# A nanobody against an Actinomycetota transcriptional repressor

A tyrosine projecting from a helix was the landmark of this site, with two loops of the starting nanobody resting against it. The target was a transcriptional repressor from Actinomycetota, and the sequence used may represent just one domain of it. All structures and outcomes described here were predicted, and no binding measurement supports them.

Target sequence: MTASGRRPTRQQAAVVAYLGETGDFVSAQELHARMRAAGNSIGLATVYRSLAALATEGALDVLRTDDGEAVYRQCSTDHHHHLVCRTCGRTVEVAGPTVETWAERVAGEHGFRDVRHTVEIVGTCATC

Starting nanobody (VHH): EVQLVESGGGLVQAGGSLRLSCVASGIIASDNPMAWYRQPPGNERDWVATIIGEKLEYADSVKGRFTVSRDNAKNTLYLQMNSLEPEDTATYYCWDMKRDIWGQGTLVTVSS

Structure prediction before any mutation:
Amino acid sequence: MTASGRRPTRQQAAVVAYLGETGDFVSAQELHARMRAAGNSIGLATVYRSLAALATEGALDVLRTDDGEAVYRQCSTDHHHHLVCRTCGRTVEVAGPTVETWAERVAGEHGFRDVRHTVEIVGTCATC
Amino acid sequence: EVQLVESGGGLVQAGGSLRLSCVASGIIASDNPMAWYRQPPGNERDWVATIIGEKLEYADSVKGRFTVSRDNAKNTLYLQMNSLEPEDTATYYCWDMKRDIWGQGTLVTVSS
């Protein structure tokens, strides 16, 4: 597993590039199919490993479908914040301009530019 | 929610064999991608083997010595480890790749 904070490999960089083309959440199998259709000979196991490594490093947004499958999206400059039920996986997109202002200020105080963030709030929904 | 529990670890002499098991608490489809990883003491977690459907892949360091298999009726993933070397000492983890969930690991110690 290269998920331990190592610099992204060439294959990991390719995975990120293909994820960035749509901005949608996609499964590893769908991403693999897209990469194969575009002529990349990457194996499915390698796509899974690359996505897991990138997600561990915080480079990807990750959600779980109702069936428990992980789906991935490249972290973007779009402000995507999620409220997620730990019991059933129900996910609600939320807006948080105060969080965005705070994130920008903190990044600026530490000399960071071109920052990205995501906020995921995990709880239990009303029907659970 | 699927949970994974590894077992079968222990102390073994170099040249010996162990069989690790990873039991899932829920039904896992027969084509669900699964893997074994290991974390040697003080080191990062390394890939060992992957099984996707009938396709098997192994890290070069274990090829020919380790065999991954699954028993779908028992929701169990196995790792047969033969010709063990002290360098195989690690905590071994199973990974449900589709759900991105891990077991808590089982310690294997290979003495020289």

Residues were numbered sequentially along each chain, without an antibody numbering scheme.

The site had two parts. On the helical part, the target's Tyr48 lay against the binder's Pro33 (CDR1) and Met97 (CDR3). Ile52 in CDR2 covered the target's Leu44 and Ala45, while Trp95 in CDR3 met the target's Arg49 and Ala52. Arg49 also touched the binder's framework residue Trp47 and formed a salt bridge with Glu57 in CDR2. The other part ran from the target's Arg64 to Tyr72, where two strands joined by an acidic loop faced Lys98, Arg99 and Asp100 of CDR3.

Each candidate was made from, and compared with, the best design up to that point, called the reference.

## CDR3 along the target's strands

The first candidate carried K98R in CDR3, and its predicted affinity increased. The binder's Lys98 had rested against the target's Glu69 and shared a main-chain hydrogen bond with Ala70. Arg98 kept both contacts and added salt bridges to the target's Asp67 and Glu69. Arginine reaches a little farther than lysine and spreads its charge over a flat group with several hydrogen-bond donors, which probably allowed it to engage both carboxylates. This candidate became the reference.

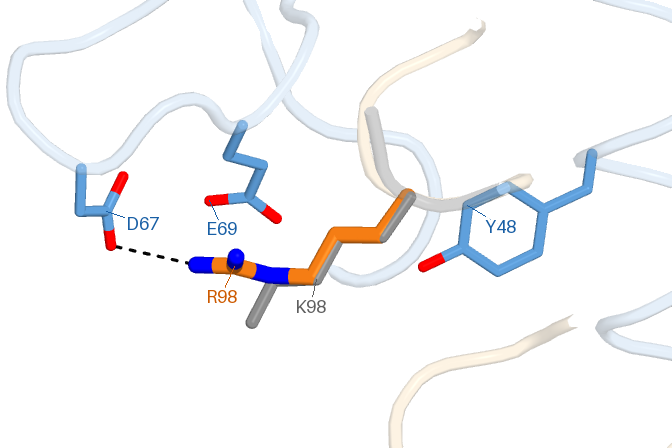
K98R is shown with the old side chain in gray, the new one in orange, and the target's Tyr48, Asp67 and Glu69 in blue. Throughout, dashed lines are the polar contacts of just the one model drawn; the discussion ignores those that don't recur across predictions.

The swap R99M, one position along, was expected to reduce affinity. Like arginine, the binder's Met99 made a backbone hydrogen bond to the target's Arg64 and lay against Gly68, so the contacts did not explain the decline. Losing a positive charge near an acidic loop may have played a part. The reference kept Arg99.

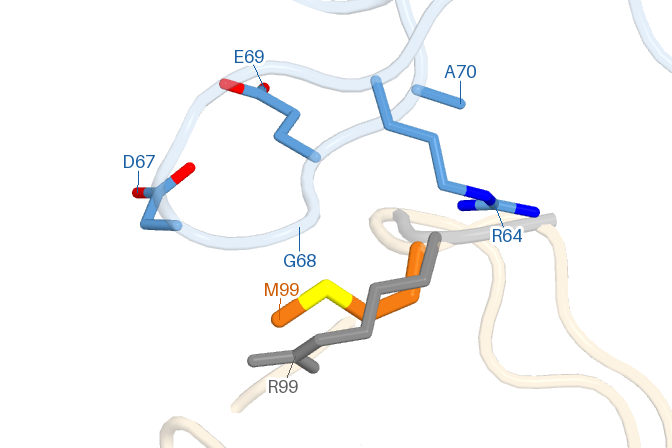
R99M is shown beside the target's Arg64 and the stretch from Asp67 to Ala70.

With R99Y, the modelled interface deteriorated sharply. Whereas the binder's Arg99 had sat against the target's Arg64 and Gly68, the tyrosine candidate could not be placed reliably on the target, leaving no new contacts to interpret. A broad, rigid ring may have been harder to accommodate there than a flexible chain. The swap was dropped.

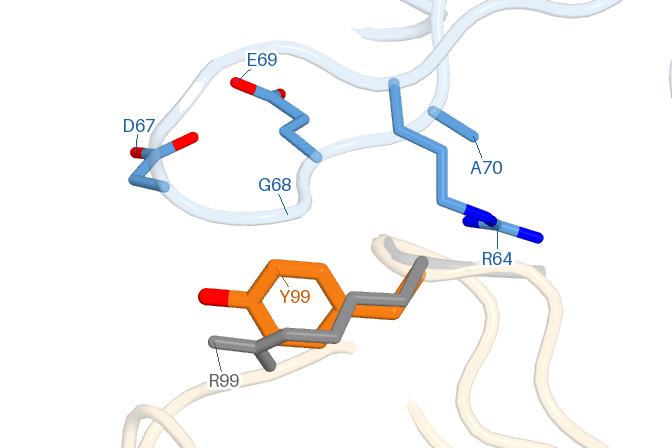
R99Y is shown with the target's Arg64, Gly68 and neighbouring residues.

Combining R99M with D100N in CDR3 was expected to enhance affinity. The contacts looked much as before: both binder positions retained backbone hydrogen bonds to the target's Arg64, and residue 99 still lay against Gly68. Because R99M alone had hurt the same reference, the comparison pointed to D100N as the helpful change, at least alongside Met99.

Asparagine is close to aspartate in size but uncharged. Removing a negative charge may have offset the loss of Arg99's positive one near the target's acidic loop, although no new contact confirmed this. Both swaps were carried forward, giving a reference with Arg98, Met99 and Asn100.

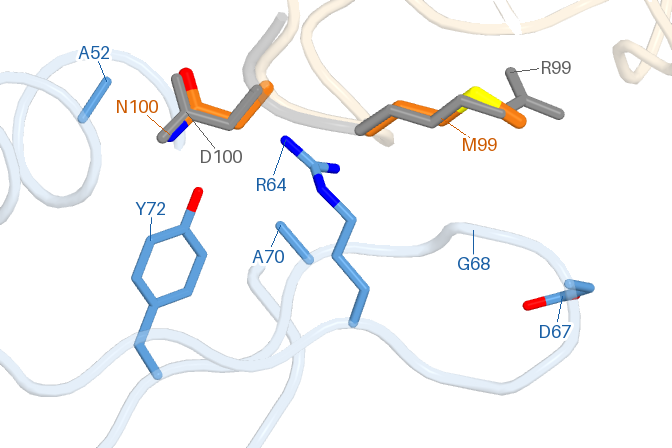
R99M and D100N are shown with the target's Ala52, Arg64, Asp67, Gly68, Ala70 and Tyr72.

The next candidate, I101L at the end of CDR3, left predicted affinity essentially unchanged. The binder's Ile101 had only grazed the target's Arg64, and Leu101 made no consistent contact with the target. Exchanging two similar hydrophobic residues at the rim apparently mattered little, and Ile101 stayed.

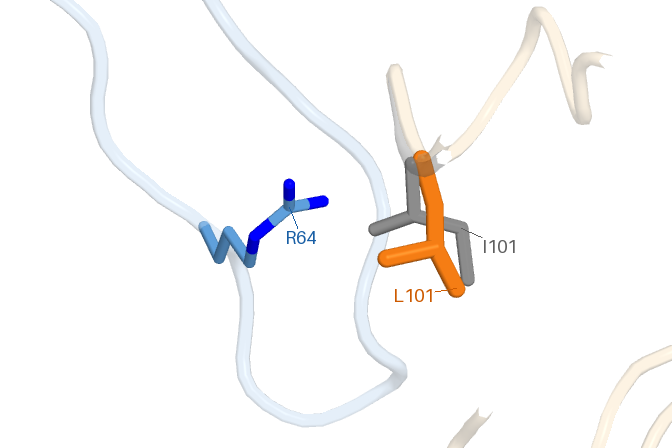
I101L is shown near the target's Arg64.

## CDR3 around the target's Arg64 and acidic loop

R98K and M99R together restored two starting residues, and predicted affinity decreased. The binder's Lys98 still touched the target's Glu69 and bonded to the backbone of Ala70, but the salt bridges to Asp67 and Glu69 were gone. Arg99 made the same contacts as Met99. The missing bridges were a plausible cause, though this candidate did not separate the two swaps. Neither was kept.

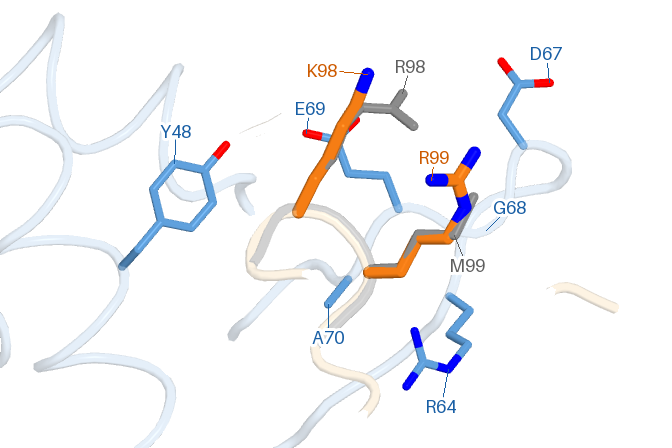
R98K and M99R are shown with the target's Tyr48, Arg64 and Asp67 through Ala70.

M99Y was expected to hurt considerably. The binder's Met99 had contacted the target's Arg64 and Gly68, but with tyrosine no dependable binding arrangement emerged. Tyrosine had now fared badly beside both Asp100 and Asn100 of the binder, which suggested that the difficulty lay with the residue itself. Met99 remained.

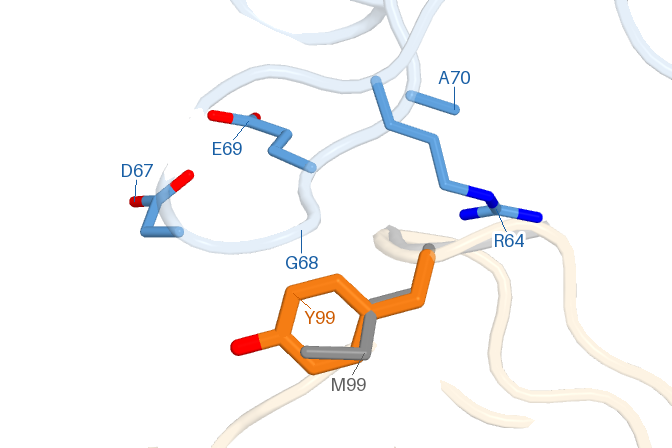
M99Y is shown beside the target's Arg64, Asp67, Gly68, Glu69 and Ala70.

Predicted affinity also fell steeply with M99W. In place of methionine's fit against the target's Arg64 and Gly68, the model gave only an uncertain placement of the nanobody. Tryptophan is larger still than tyrosine, so the result was consistent with a position that had little tolerance for bulky rings. The reference was unchanged.

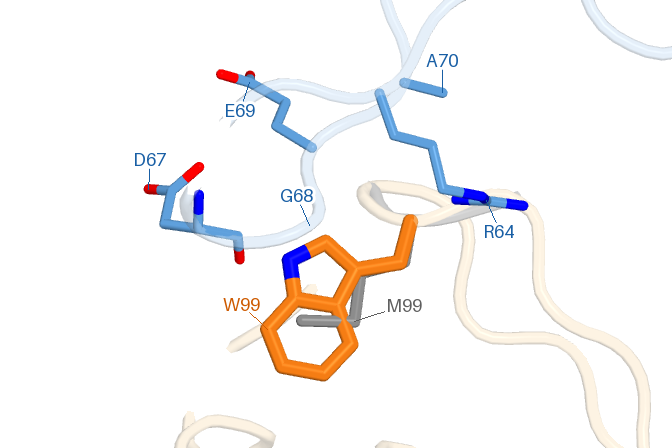
M99W is laid onto the earlier design's pose, with the target's Arg64 and Asp67 through Ala70.

The candidate carrying M99H was expected to reduce affinity greatly. The binder's His99 preserved the backbone hydrogen bond to the target's Arg64 and the contact with Gly68. Elsewhere, the binder's Ile52 picked up a contact with the target's Leu44, while the binder's Arg98 lost its salt bridge to Asp67. Even a small ring at position 99 may therefore have shifted the loop enough to disturb its neighbour. Histidine was not adopted.

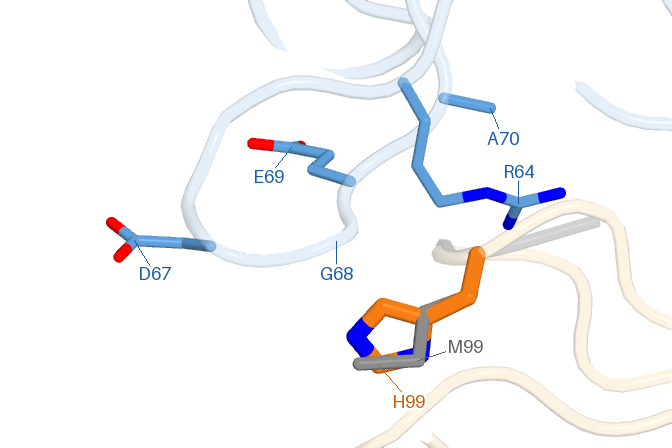
M99H is shown with the target's Arg64, Asp67, Gly68 and nearby residues.

The modelled interface deteriorated markedly with R98M. The binder's Met98 still lay against the target's Glu69 and kept the main-chain bond to Ala70, but its neutral side chain could form neither salt bridge. A new hydrogen bond between the binder's Asn100 and the target's Tyr72 did not make up the difference. Length and packing alone seemed insufficient at position 98, and arginine was retained.

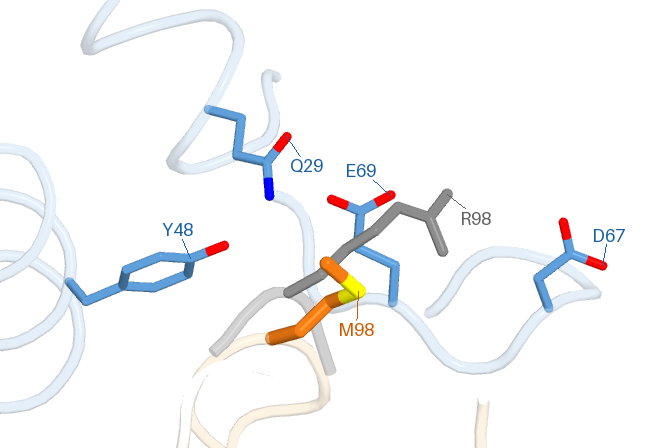
R98M is shown with the target's Gln29, Tyr48, Asp67 and Glu69.

Pairing R98Q with M99K produced a large decrease in predicted affinity. The binder's Gln98 held on to the packing against the target's Glu69 and the backbone bond to Ala70, yet lost both salt bridges. Lys99 simply repeated methionine's contacts with the target's Arg64 and Gly68. The positive charge had in effect moved one residue along, where it found no acidic partner. The share of each swap in the loss was unknown, and both were discarded.

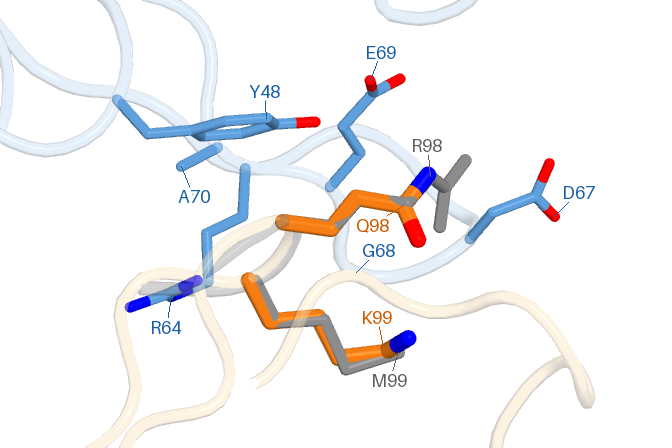
R98Q and M99K are shown beside the target's Tyr48, Arg64 and Asp67 through Ala70.

N100K was expected to hurt severely. The binder's Asn100 had made a backbone hydrogen bond to the target's Arg64, whereas the lysine candidate had no trustworthy position on the target. A longer, positive side chain may have been crowded or repelled near Arg64. Whatever the cause, the earlier benefit of D100N did not amount to a general preference for more positive charge. Asn100 stayed in the reference.

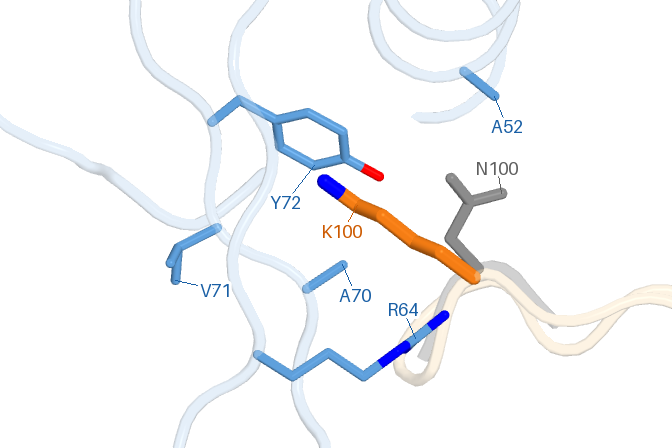
N100K is laid onto the earlier design's pose, near the target's Ala52, Arg64, Ala70, Val71 and Tyr72.

## CDR1 beside the target's Tyr48

With P33D in CDR1, the modelled interface improved. The binder's Pro33 had offered only packing against the target's Tyr48. Asp33 maintained that contact and added hydrogen bonds to Tyr48 and Gln29 of the target. A carboxylate can accept hydrogen bonds from a tyrosine hydroxyl and a glutamine amide, which proline's side chain cannot do, and this probably suited the polar edge of the helical patch. The binder's Ile27, also in CDR1, came into contact with the target's Asp67 as well. This candidate became the reference.

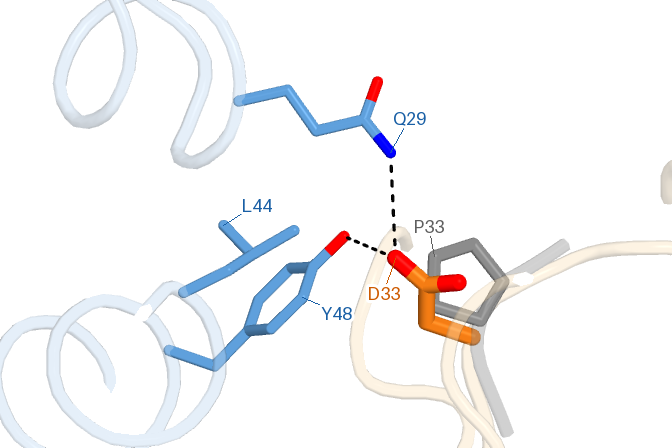
P33D is shown with the target's Gln29, Leu44 and Tyr48.

D33T, at the same position, was expected to reduce affinity substantially. The binder's Thr33 still touched the target's Tyr48, but both hydrogen bonds disappeared, as did the contact between the binder's Ile27 and the target's Asp67. Being small and polar was evidently not enough, and aspartate's reach or charge was the likely difference. Asp33 was kept.

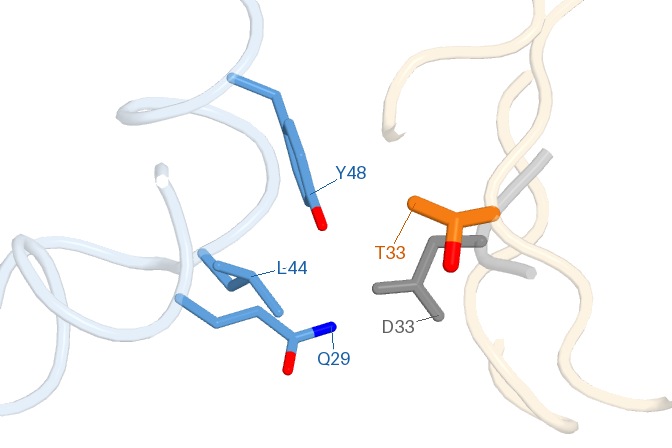
D33T is shown beside the target's Gln29, Leu44 and Tyr48.

## The three CDRs across the helix and acidic loop

Predicted affinity dropped heavily with R98L in CDR3. The binder's Arg98 had bridged the target's Asp67 and Glu69 and bonded to the backbone of Ala70, while the leucine candidate yielded no reliable model of the complex. A branched hydrocarbon cannot pair with carboxylates, an explanation in line with the other replacements of this arginine. The swap was not taken forward.

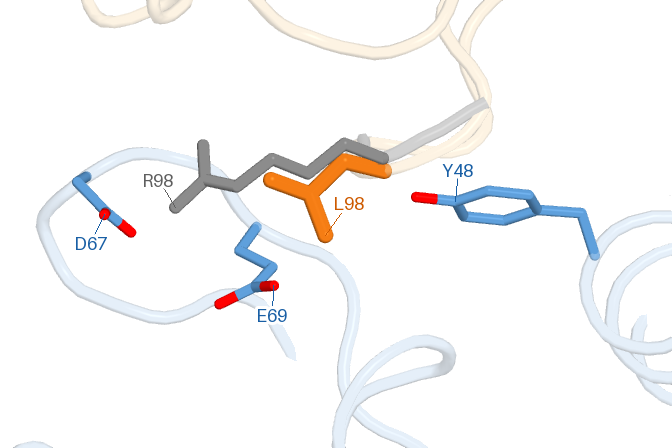
R98L is laid onto the earlier design's pose, with the target's Tyr48, Asp67 and Glu69.

I27V in CDR1 and I52H in CDR2 came together, and the modelled interface deteriorated greatly. The binder's shorter Val27 no longer held a contact with the target's Asp67. His52 of the binder only brushed the target's Leu44, where isoleucine had covered both Leu44 and Ala45. A polar ring was plausibly a poor match for that nonpolar patch, but packing was lost at both positions and neither swap could be blamed alone. Both isoleucines remained.

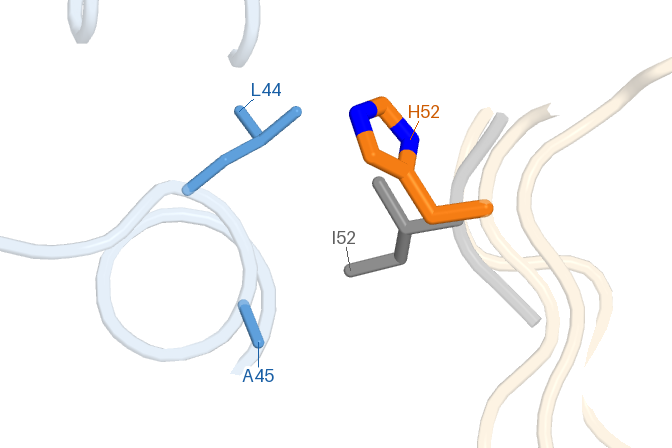
I52H is shown with the target's Leu44 and Ala45.

M99E in CDR3 was expected to reduce affinity by a wide margin. The binder's Glu99 kept the backbone hydrogen bond to the target's Arg64 and the contact with Gly68, although the binder's Ile27 lost its hold on Asp67. The contacts at position 99 itself offered no explanation. Repulsion between the new carboxylate and the target's Asp67 and Glu69 was a reasonable inference. The reference kept Met99.

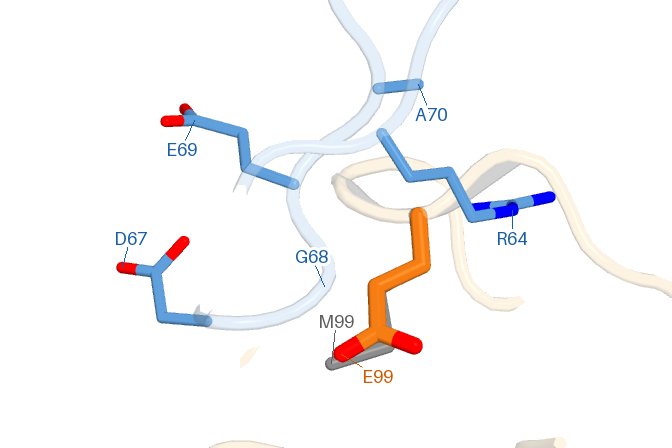
M99E is shown with the target's Arg64, Asp67, Gly68, Glu69 and Ala70.

## The whole interface

The best design overall carried P33D, K98R, R99M and D100N. Its predicted affinity was far higher than that of the starting nanobody, and the interface was modelled with moderate confidence.

Final sequence: EVQLVESGGGLVQAGGSLRLSCVASGIIASDNDMAWYRQPPGNERDWVATIIGEKLEYADSVKGRFTVSRDNAKNTLYLQMNSLEPEDTATYYCWDMRMNIWGQGTLVTVSS

In this model, the target's Tyr48 was surrounded by the binder's Asp33, Trp95 and Met97. The binder's Asn100 rested against the target's Ala52 and no longer showed its earlier bond to Arg64, so its precise role remained uncertain. The starting contacts of the binder's Trp47 and Glu57 with the target's Arg49 were also absent.

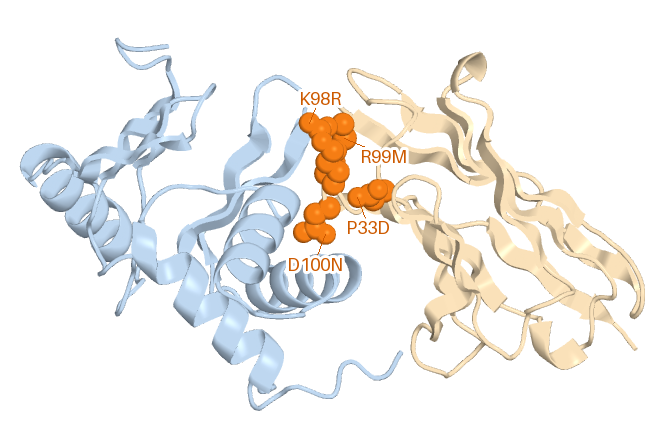
The final complex is shown with the target in pale blue, the binder in pale orange, and side chains that differ from the start as orange spheres.

## What the target wanted from a binder

The predictions favored two specific polar anchors on the binder: an arginine at position 98 to bridge the target's Asp67 and Glu69, and an aspartate at position 33 to hydrogen-bond with the target's Gln29 and Tyr48. Around them, the binder's Ile27, Ile52, Trp95 and Met97 supplied packing. The case for those four was less direct, since the isoleucines were changed only together and the other two were never varied.

Along the target's strands, the predictions favored a flexible, non-acidic chain at binder position 99 and a small neutral amide at 100. Methionine at 99 helped only as part of the pair with Asn100, and beside Asp100 arginine did better. Binder position 101 was indifferent to the one conservative swap tried.

The changes to avoid in the binder, according to these models, were rings or glutamate at 99, lysine at 100, lysine or neutral residues at 98, threonine in place of Asp33, and the combination of Val27 with His52. Several of these candidates preserved their backbone hydrogen bonds and still lost much predicted affinity, so the favored binder also needed side chains whose shape and charge matched the surrounding surface.